The target is a Tsi6 family immunity protein from Capnocytophaga. Its binding site is mostly helical, with some loop residues, and mixes nonpolar patches with charged and polar side chains.

Target sequence: MYIPLERNLTRKYFRELLARAIELTEKEIEATPSLLIYKSILNQLYDINKRVVEEGRTFSNEEAHQRYTIGTIAIRYFDGYEGFEYADILTDISYGISKYSNIPES

Starting antibody Fv: VH: QVQLVQSGAEVKKPGSSVKVSCEASGVSFSEYAYSWVRQAPGQGLEWMGGINLVFDTTNYAQKFQGRVTITADGLTSTVYMELSRLRSEDTAVYFCARPADEFAGGGWPLGIWGQGTMVTVSA VL: DIQMTQSPSSLSASVGDRVTITCRASQSSNFDPNWYQQKPGKAPSLLIFSDDELQSGVPSRFSGSGSGTDFTLTISSLQPEDFATYYCQQLYNYTITFGQGTKVEIK

Structure prediction before any mutation:
Amino acid sequence: MYIPLERNLTRKYFRELLARAIELTEKEIEATPSLLIYKSILNQLYDINKRVVEEGRTFSNEEAHQRYTIGTIAIRYFDGYEGFEYADILTDISYGISKYSNIPES
Amino acid sequence: QVQLVQSGAEVKKPGSSVKVSCEASGVSFSEYAYSWVRQAPGQGLEWMGGINLVFDTTNYAQKFQGRVTITADGLTSTVYMELSRLRSEDTAVYFCARPADEFAGGGWPLGIWGQGTMVTVSA
Amino acid sequence: DIQMTQSPSSLSASVGDRVTITCRASQSSNFDPNWYQQKPGKAPSLLIFSDDELQSGVPSRFSGSGSGTDFTLTISSLQPEDFATYYCQQLYNYTITFGQGTKVEIK
């Protein structure tokens, strides 16, 4: 069951949400390869994994929003349907980028 | 296939203004940020500013702040750049550019470029 | 705005040579640079994005690397179609800055 990142603000849960978002995005690309917005999301998710998780690079909130647009995409393109897990996960990842290095592992 | 088609060459007098258009083909106009980049003869690339249609924001290079205005028209899928108080050093080719389709949603690598518009400023 | 300084400003090389172009930012940024190729009379074309990612259709002889303020573009074995001017590009505080360019000429 999905729970919001802010209710389990740990590096481990952030990585679990990131992995889930990648999986869901890959499924959308496979189902509708002509929708290029999902390729953009996937590229960003891979870059987050590389820079934030693997390299430990720190971002201020402003720097994160300049580099990564997945949160804005989620709000603008997937609409705020209540309970839409995919959009909620993208928003959570966007929120967590600037916090990752300063939160506990578990 | 998406292309950026720019308006034709212009000859202008010092002190006047020029407005260059950049028409995007395709149905995804509002999913990108559009940049204006100029190149004086024999010189390098110079970013002037851009309009991000995903965030509805406009940013200008400090050098051009106060002289450049970038706007967009969603009905015609066209981005405009207007440069005021023209001087001879504004003689350049002006390019519009946007990210390739896989960078939709506000990405910034400039993969798609217009053909360029020559603006000549002479007395 | 950030300053981007490329070196060399020009170089002469032969087909098959390994060519390295450097780009230095005046301050560190959390955006990795892009690299562009431009041939005379043409618009620039994107080669490398995010420091080391090849744009679709770009030959594998092109590679990018670097960190902090120092970045490089490498052409492992120069080909006749690679004689062009190369630009690095950075994003800082919602503004884009290009390096001054490096012209690669045939020896």

Numbering runs sequentially along each chain. Antibody residues are marked VH or VL, and unmarked residues are the target's. All structures here are computed, and each outcome is read from those models rather than measured. Every round is compared with the parent, the best design so far.

The first round combines VH Glu31→Met, in CDR-H1 against Tyr77, with VL Phe31→Gly, in CDR-L1 against Arg67. The pair is predicted to bind better and becomes the parent. The methionine rests on Ile37, the glycine makes no lasting contact, and VH Phe103 gains Asn43 and Gln44. A nonpolar side chain plausibly suits Ile37, but the swaps cannot be credited separately.

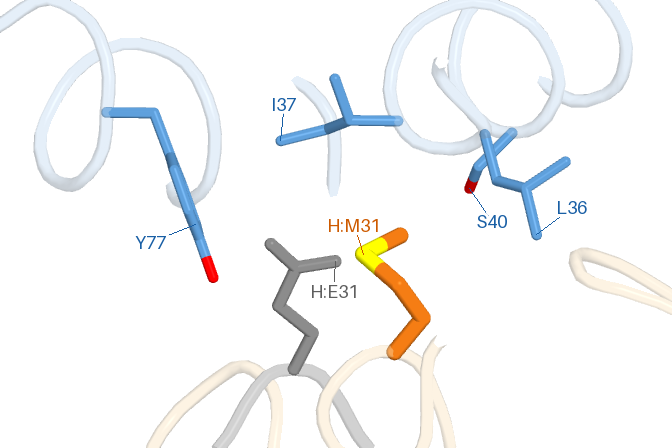
VH Glu31→Met near Leu36, Ile37 and Tyr77, with the old side chain gray, the new one orange and target residues blue. Throughout, dashed lines are the polar contacts of just the one model drawn; the text counts only contacts that most of the models share.

Round two makes VL Asn30→Arg. This CDR-L1 asparagine hydrogen-bonds to Glu63 and the Thr58 backbone while lying against Phe59. The result is a large predicted loss, and no reliable pose emerges. Although arginine could complement Glu63 in charge, the site probably needs a short amide's geometry.

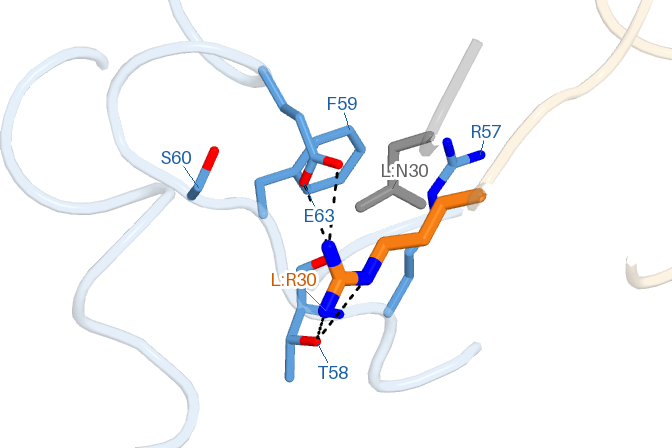
VL Asn30→Arg near Arg57, Thr58, Phe59 and Glu63.

Next, VL Asn30→Gly accompanies VL Tyr94→Met, replacing a CDR-L3 ring that lies on Gln66. This variant is predicted to bind far worse, again with an uncertain pose. Glycine cannot supply the asparagine's side-chain hydrogen bonds, though either swap could contribute.

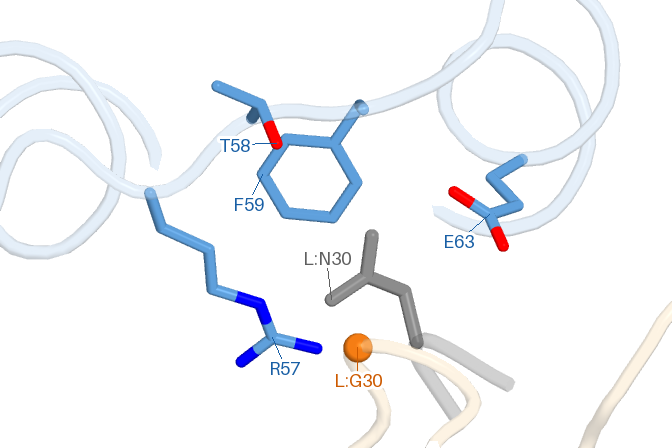
VL Asn30→Gly near Arg57, Thr58, Phe59 and Glu63.

Round four tries VH Ala100→Ser at a CDR-H3 position without steady target contact. Predicted binding is about the same, and the parent stays. Neighbouring contacts rearrange, but the added hydroxyl finds no target partner.

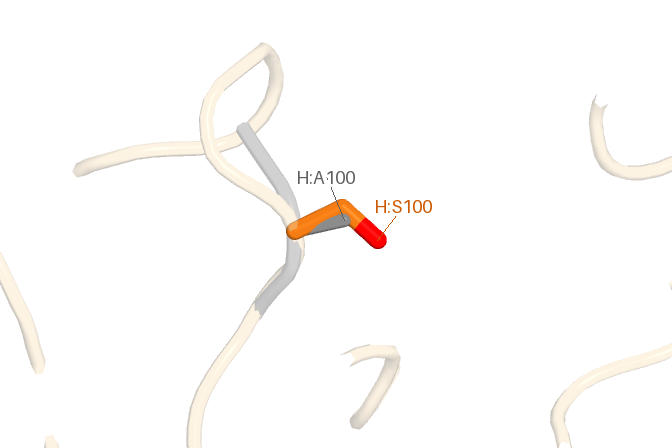
VH Ala100→Ser, with the old binder laid onto the new pose and no target residue close enough to draw.

Round five joins VH Tyr32→Phe, VH Val54→Met and VL Ser29→Thr. The tyrosine grazes Leu36, the CDR-H2 valine's backbone bonds to Arg76, and the serine brushes Glu63. Together the swaps are expected to enhance affinity, and all are carried forward. VH Phe32 settles on Leu36 and VH Met54 reaches Ile37 and Tyr77, while VL Thr29 makes no steady contact. Fuller coverage of the nonpolar patch is a likely explanation.

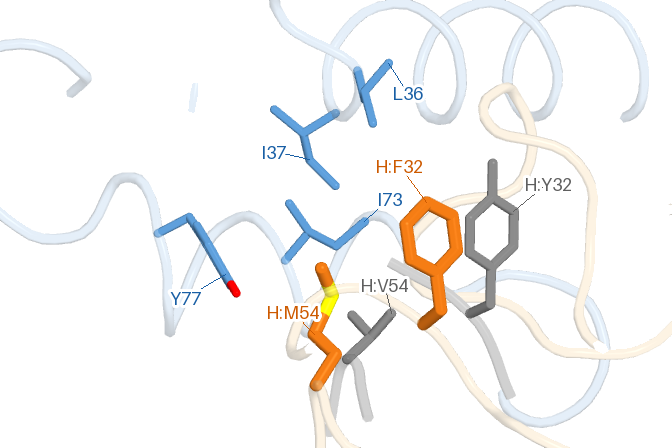
VH Val54→Met and VH Tyr32→Phe near Leu36, Ile37, Ile73 and Tyr77.

In round six, VH Met54→Val replaces that partner of Ile37 and Tyr77. It comes with VL Gly31→Phe, at the fringe of Arg57 and Arg67, and VL Tyr92→Phe, just touching Gln66. The design underperforms badly in silico. The valine meets Thr69 and Thr72, VL Phe31 meets Glu63, Gln66 and Arg67, and VL Phe92 still skims Gln66. These additions apparently fail to offset losses that include VH Phe32's hold on Leu36 and VL Asp32's salt bridge to Arg67.

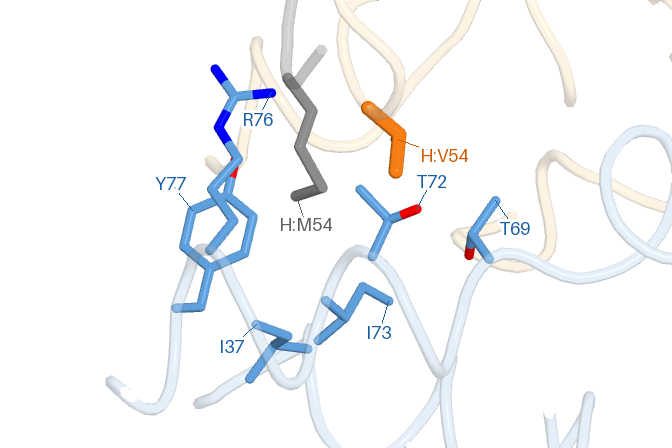
VH Met54→Val near Ile37, Thr69, Thr72, Arg76 and Tyr77.

Round seven makes only VH Glu102→Leu, in CDR-H3, where the glutamate bonds to Asn43 through its backbone. This is a predicted gain, and the variant becomes the parent. Leucine nestles against Leu36 and Ser40, and neighbouring VH Phe103 gains Asn43, Gln44 and Asp47. Replacing a charge that lacked a salt bridge with a branched hydrocarbon probably seats the loop better.

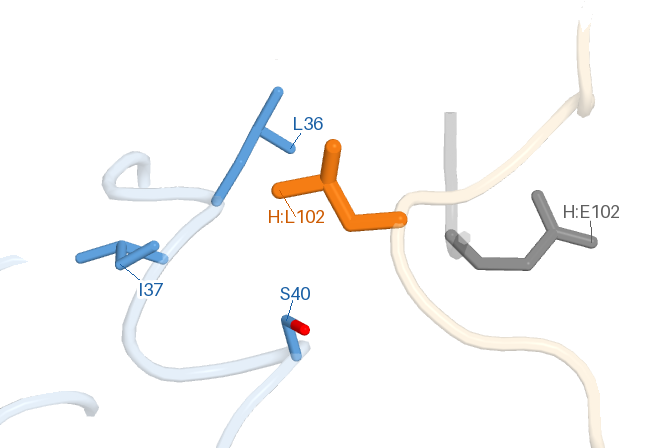
VH Glu102→Leu near Leu36, Ile37 and Ser40, with the old binder laid onto the new pose.

VL Pro33→Val follows, at a CDR-L1 position with no stable target contact. Affinity is expected to change little, and the proline is kept. Valine also stays clear of the target, and although VL Asp32 loses its salt bridge to Arg51, that link seems dispensable here.

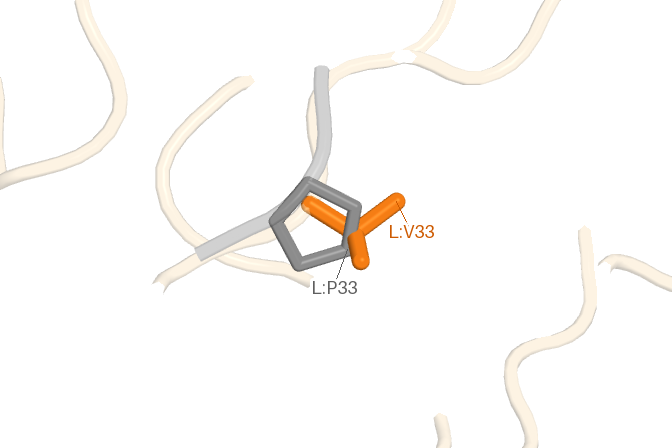
VL Pro33→Val, with no target residue close enough to draw.

Round nine pairs VH Leu102→Asp, on Leu36 and Ser40, with VL Leu91→Tyr, on Gln66 in CDR-L3. A large predicted loss results. The tyrosine retains Gln66, while the aspartate lies against Lys39 and hydrogen-bonds to Asn43. VH Phe55 also loses Ile73 and Arg76. The new polar contacts may be poor compensation for nonpolar packing.

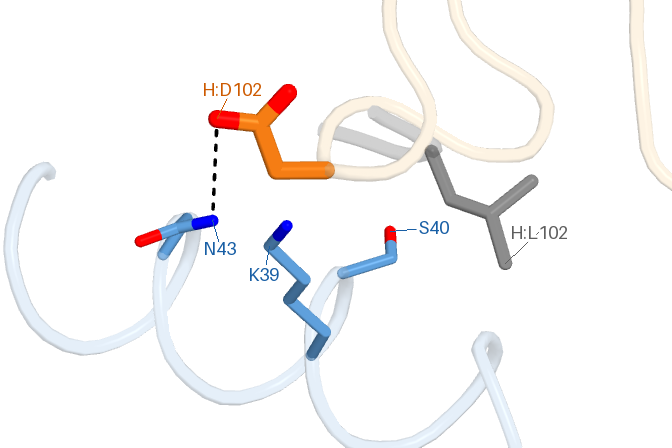
VH Leu102→Asp near Lys39, Ser40 and Asn43, with the old binder laid onto the new pose.

Round ten combines VH Ser28→Gly, which grazes Leu36 from CDR-H1, with VH Pro99→Asn, off the interface in CDR-H3. The variant is predicted to bind worse. Contacts at both positions are unchanged and do not explain this, though both swaps could loosen their loops.

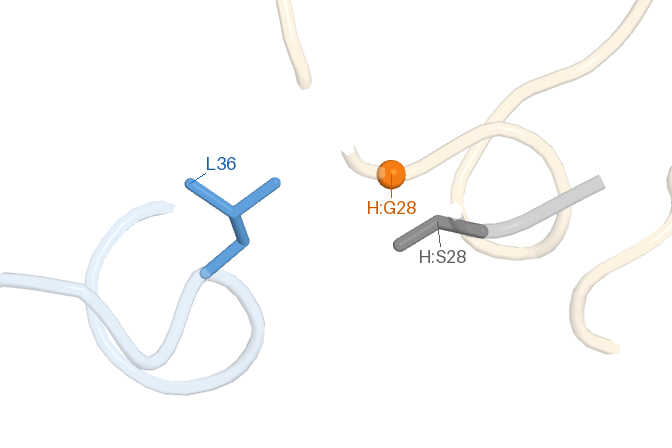
VH Ser28→Gly near Leu36.

Round eleven revisits VH Ala100→Ser, still away from the target in the current parent. It performs about equally in silico and is not adopted. The serine again makes no steady contact, suggesting that either small residue will serve.

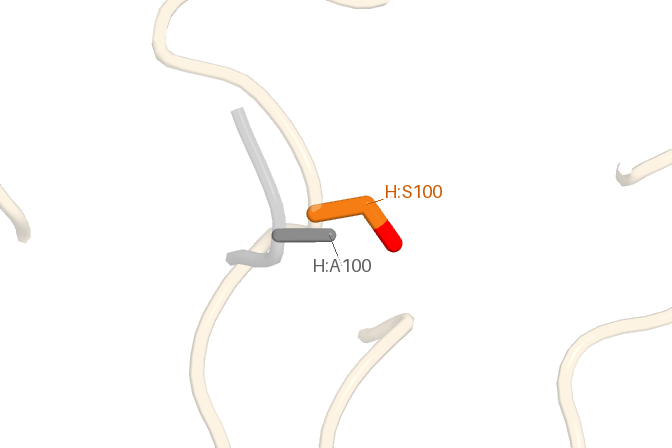
VH Ala100→Ser, with no target residue within drawing range.

Round twelve groups VH Ser28→Gly, at the edge of Leu36, with VH Ala100→Ser and VH Gly107→Leu, both non-contacting CDR-H3 positions. The set is expected to reduce affinity. None of the new residues gains a partner, and VH Phe55 loses its backbone bond to Arg76. Since VH Ala100→Ser alone is neutral, suspicion falls on the other swaps, perhaps through altered loop shape.

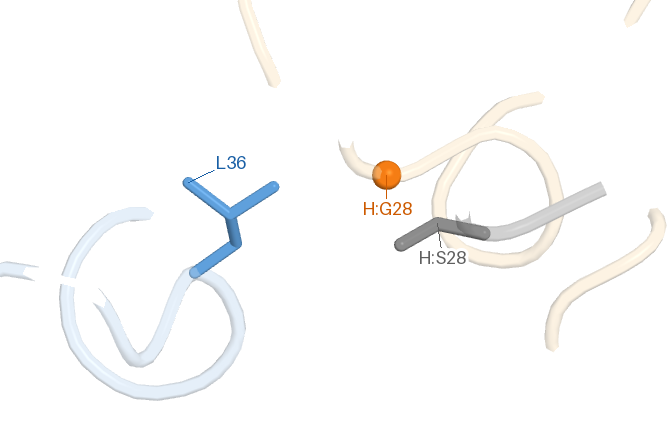
VH Ser28→Gly beside Leu36.

In round thirteen, VH Leu102→Asp, facing Leu36 and Ser40, comes with VH Pro109→Ala, a CDR-H3 position off the target. Binding is predicted to be much worse. The aspartate only skims Ser40 and the alanine makes no steady contact, so lost leucine packing is a plausible cause.

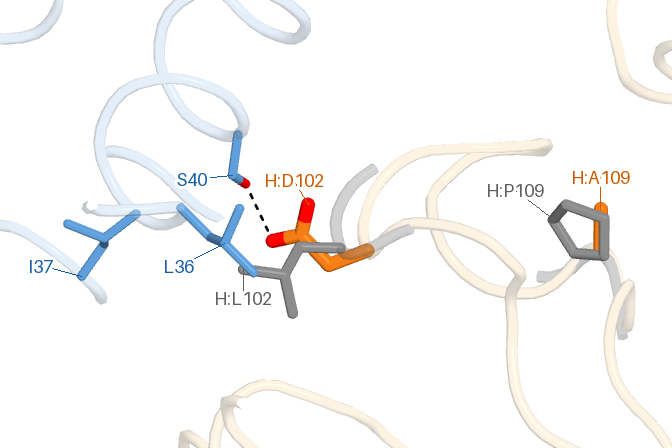
VH Leu102→Asp and VH Pro109→Ala, with Leu36, Ile37 and Ser40.

Round fourteen couples VH Ser28→Gly, lightly touching Leu36, with VH Leu102→Asp, on Leu36 and Ser40. It underperforms by a wide margin in silico. The glycine loses contact, the aspartate bonds to Asn43 only through its backbone, and VH Phe103 leaves Asn43, Gln44 and Asp47. Aspartate here accompanies a large loss with each companion swap, which implicates it without isolating it.

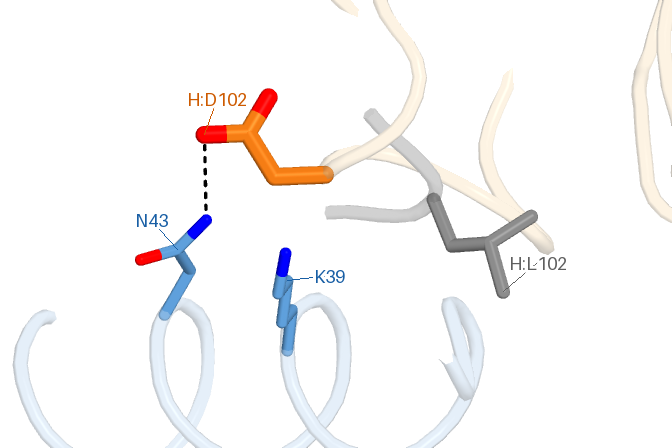
VH Leu102→Asp near Lys39 and Asn43, with the old binder laid onto the new pose.

Round fifteen makes VH Leu102→Phe, VL Ser50→Leu and VL Tyr94→Gly. The leucine covers Leu36 and Ser40, the CDR-L2 serine brushes Arg51, and the tyrosine hydrogen-bonds to Glu62 and engages Gln66. The combination is expected to reduce affinity sharply. VL Leu50 bonds to Arg51 through its backbone, but VH Phe102 merely grazes Ser40, VL Gly94 scarcely reaches Gln66, and VH Met54 loses Tyr77. The ring may fit poorly where leucine sat, although removing the tyrosine could matter as much.

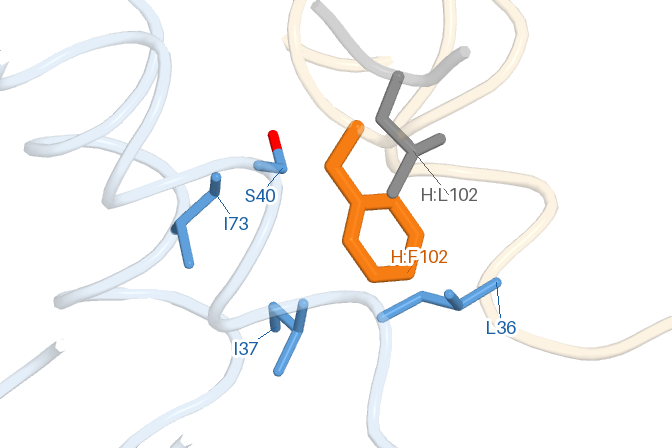
VH Leu102→Phe near Leu36, Ile37, Ser40 and Ile73.

Round sixteen brings VH Phe32→Tyr and VH Leu102→Glu, both on Leu36, together with VL Asn30→Gly, at the hydrogen bonds to Thr58 and Glu63. The predicted loss is large. The pose shifts, all the new residues touch the target only faintly, and VH Phe103 loses Asn43, Gln44 and Asp47. Both chains probably lose anchorage at once.

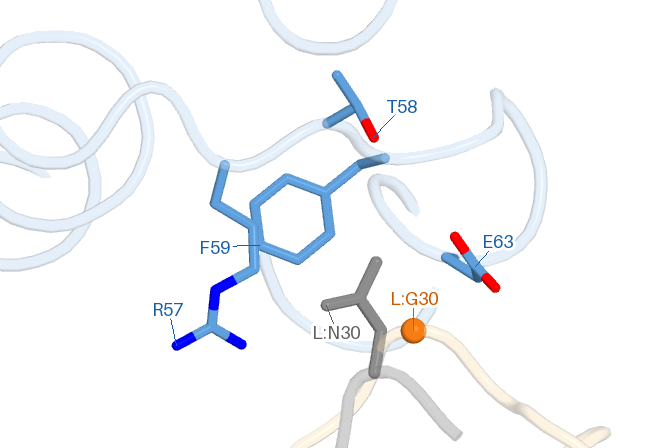
VL Asn30→Gly beside Arg57, Thr58, Phe59 and Glu63.

Round seventeen combines VH Ser28→Arg, near Leu36; VH Asp56→Glu, at a CDR-H2 salt bridge with Arg76; and VL Asn30→Tyr, among Arg57, Thr58, Phe59 and Glu63. The variant is predicted to bind far worse, and its placement is too uncertain to assign contacts. Losing the asparagine is a likely cause, given round two, but the other swaps may contribute.

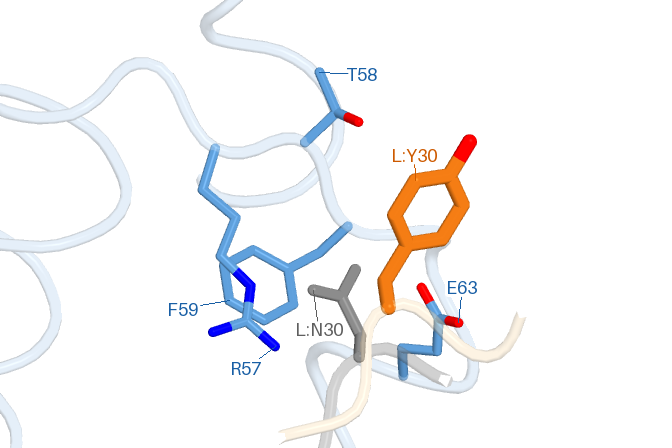
VL Asn30→Tyr near Arg57, Thr58, Phe59 and Glu63.

The best design is the parent from round seven, carrying VH Met31, Phe32, Met54 and Leu102 with VL Thr29 and Gly31. It is predicted to bind far better than the start, with a confidently modelled interface.

Final Fv: VH: QVQLVQSGAEVKKPGSSVKVSCEASGVSFSMFAYSWVRQAPGQGLEWMGGINLMFDTTNYAQKFQGRVTITADGLTSTVYMELSRLRSEDTAVYFCARPADLFAGGGWPLGIWGQGTMVTVSA VL: DIQMTQSPSSLSASVGDRVTITCRASQSTNGDPNWYQQKPGKAPSLLIFSDDELQSGVPSRFSGSGSGTDFTLTISSLQPEDFATYYCQQLYNYTITFGQGTKVEIK

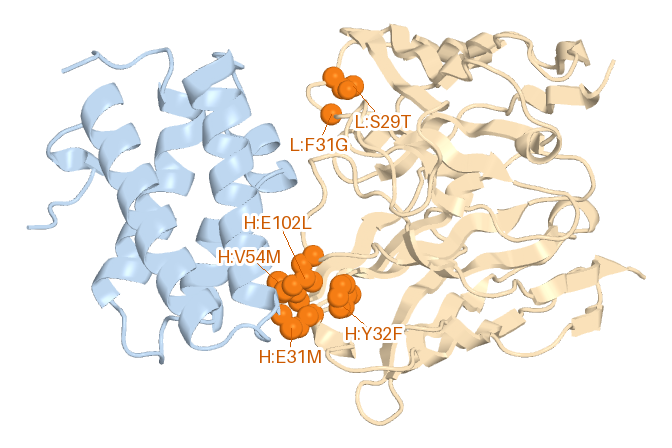
The final complex, with the target pale blue, the binder pale orange and side chains that differ from the start as orange spheres.

Against this target, the predictions favor nonpolar VH side chains over Leu36, Ile37 and Tyr77. Leucine at VH 102 has the clearest support, while VH Met31, Phe32 and Met54 succeed as parts of combinations. Aromatic rings extend the modelled interface, with VH Phe55 on Thr69, Thr72 and Ile73, and VH Phe103 spanning Asn43, Gln44, Asp47, Arg67 and Tyr68.

On the polar side, the predictions favor keeping the short amide of VL Asn30 for Thr58 and Glu63. The best model also pairs VL Asp32 with Arg51, Arg57 and Arg67, VH Asp56 with Arg76, and VL Tyr94 with Glu62 and Gln66, though none of these is tested alone. The predictions disfavor replacing VL Asn30 or placing an acid at VH 102. More tentatively, they argue against phenylalanine there, glycine at VH 28 and loss of the VL Tyr94 ring.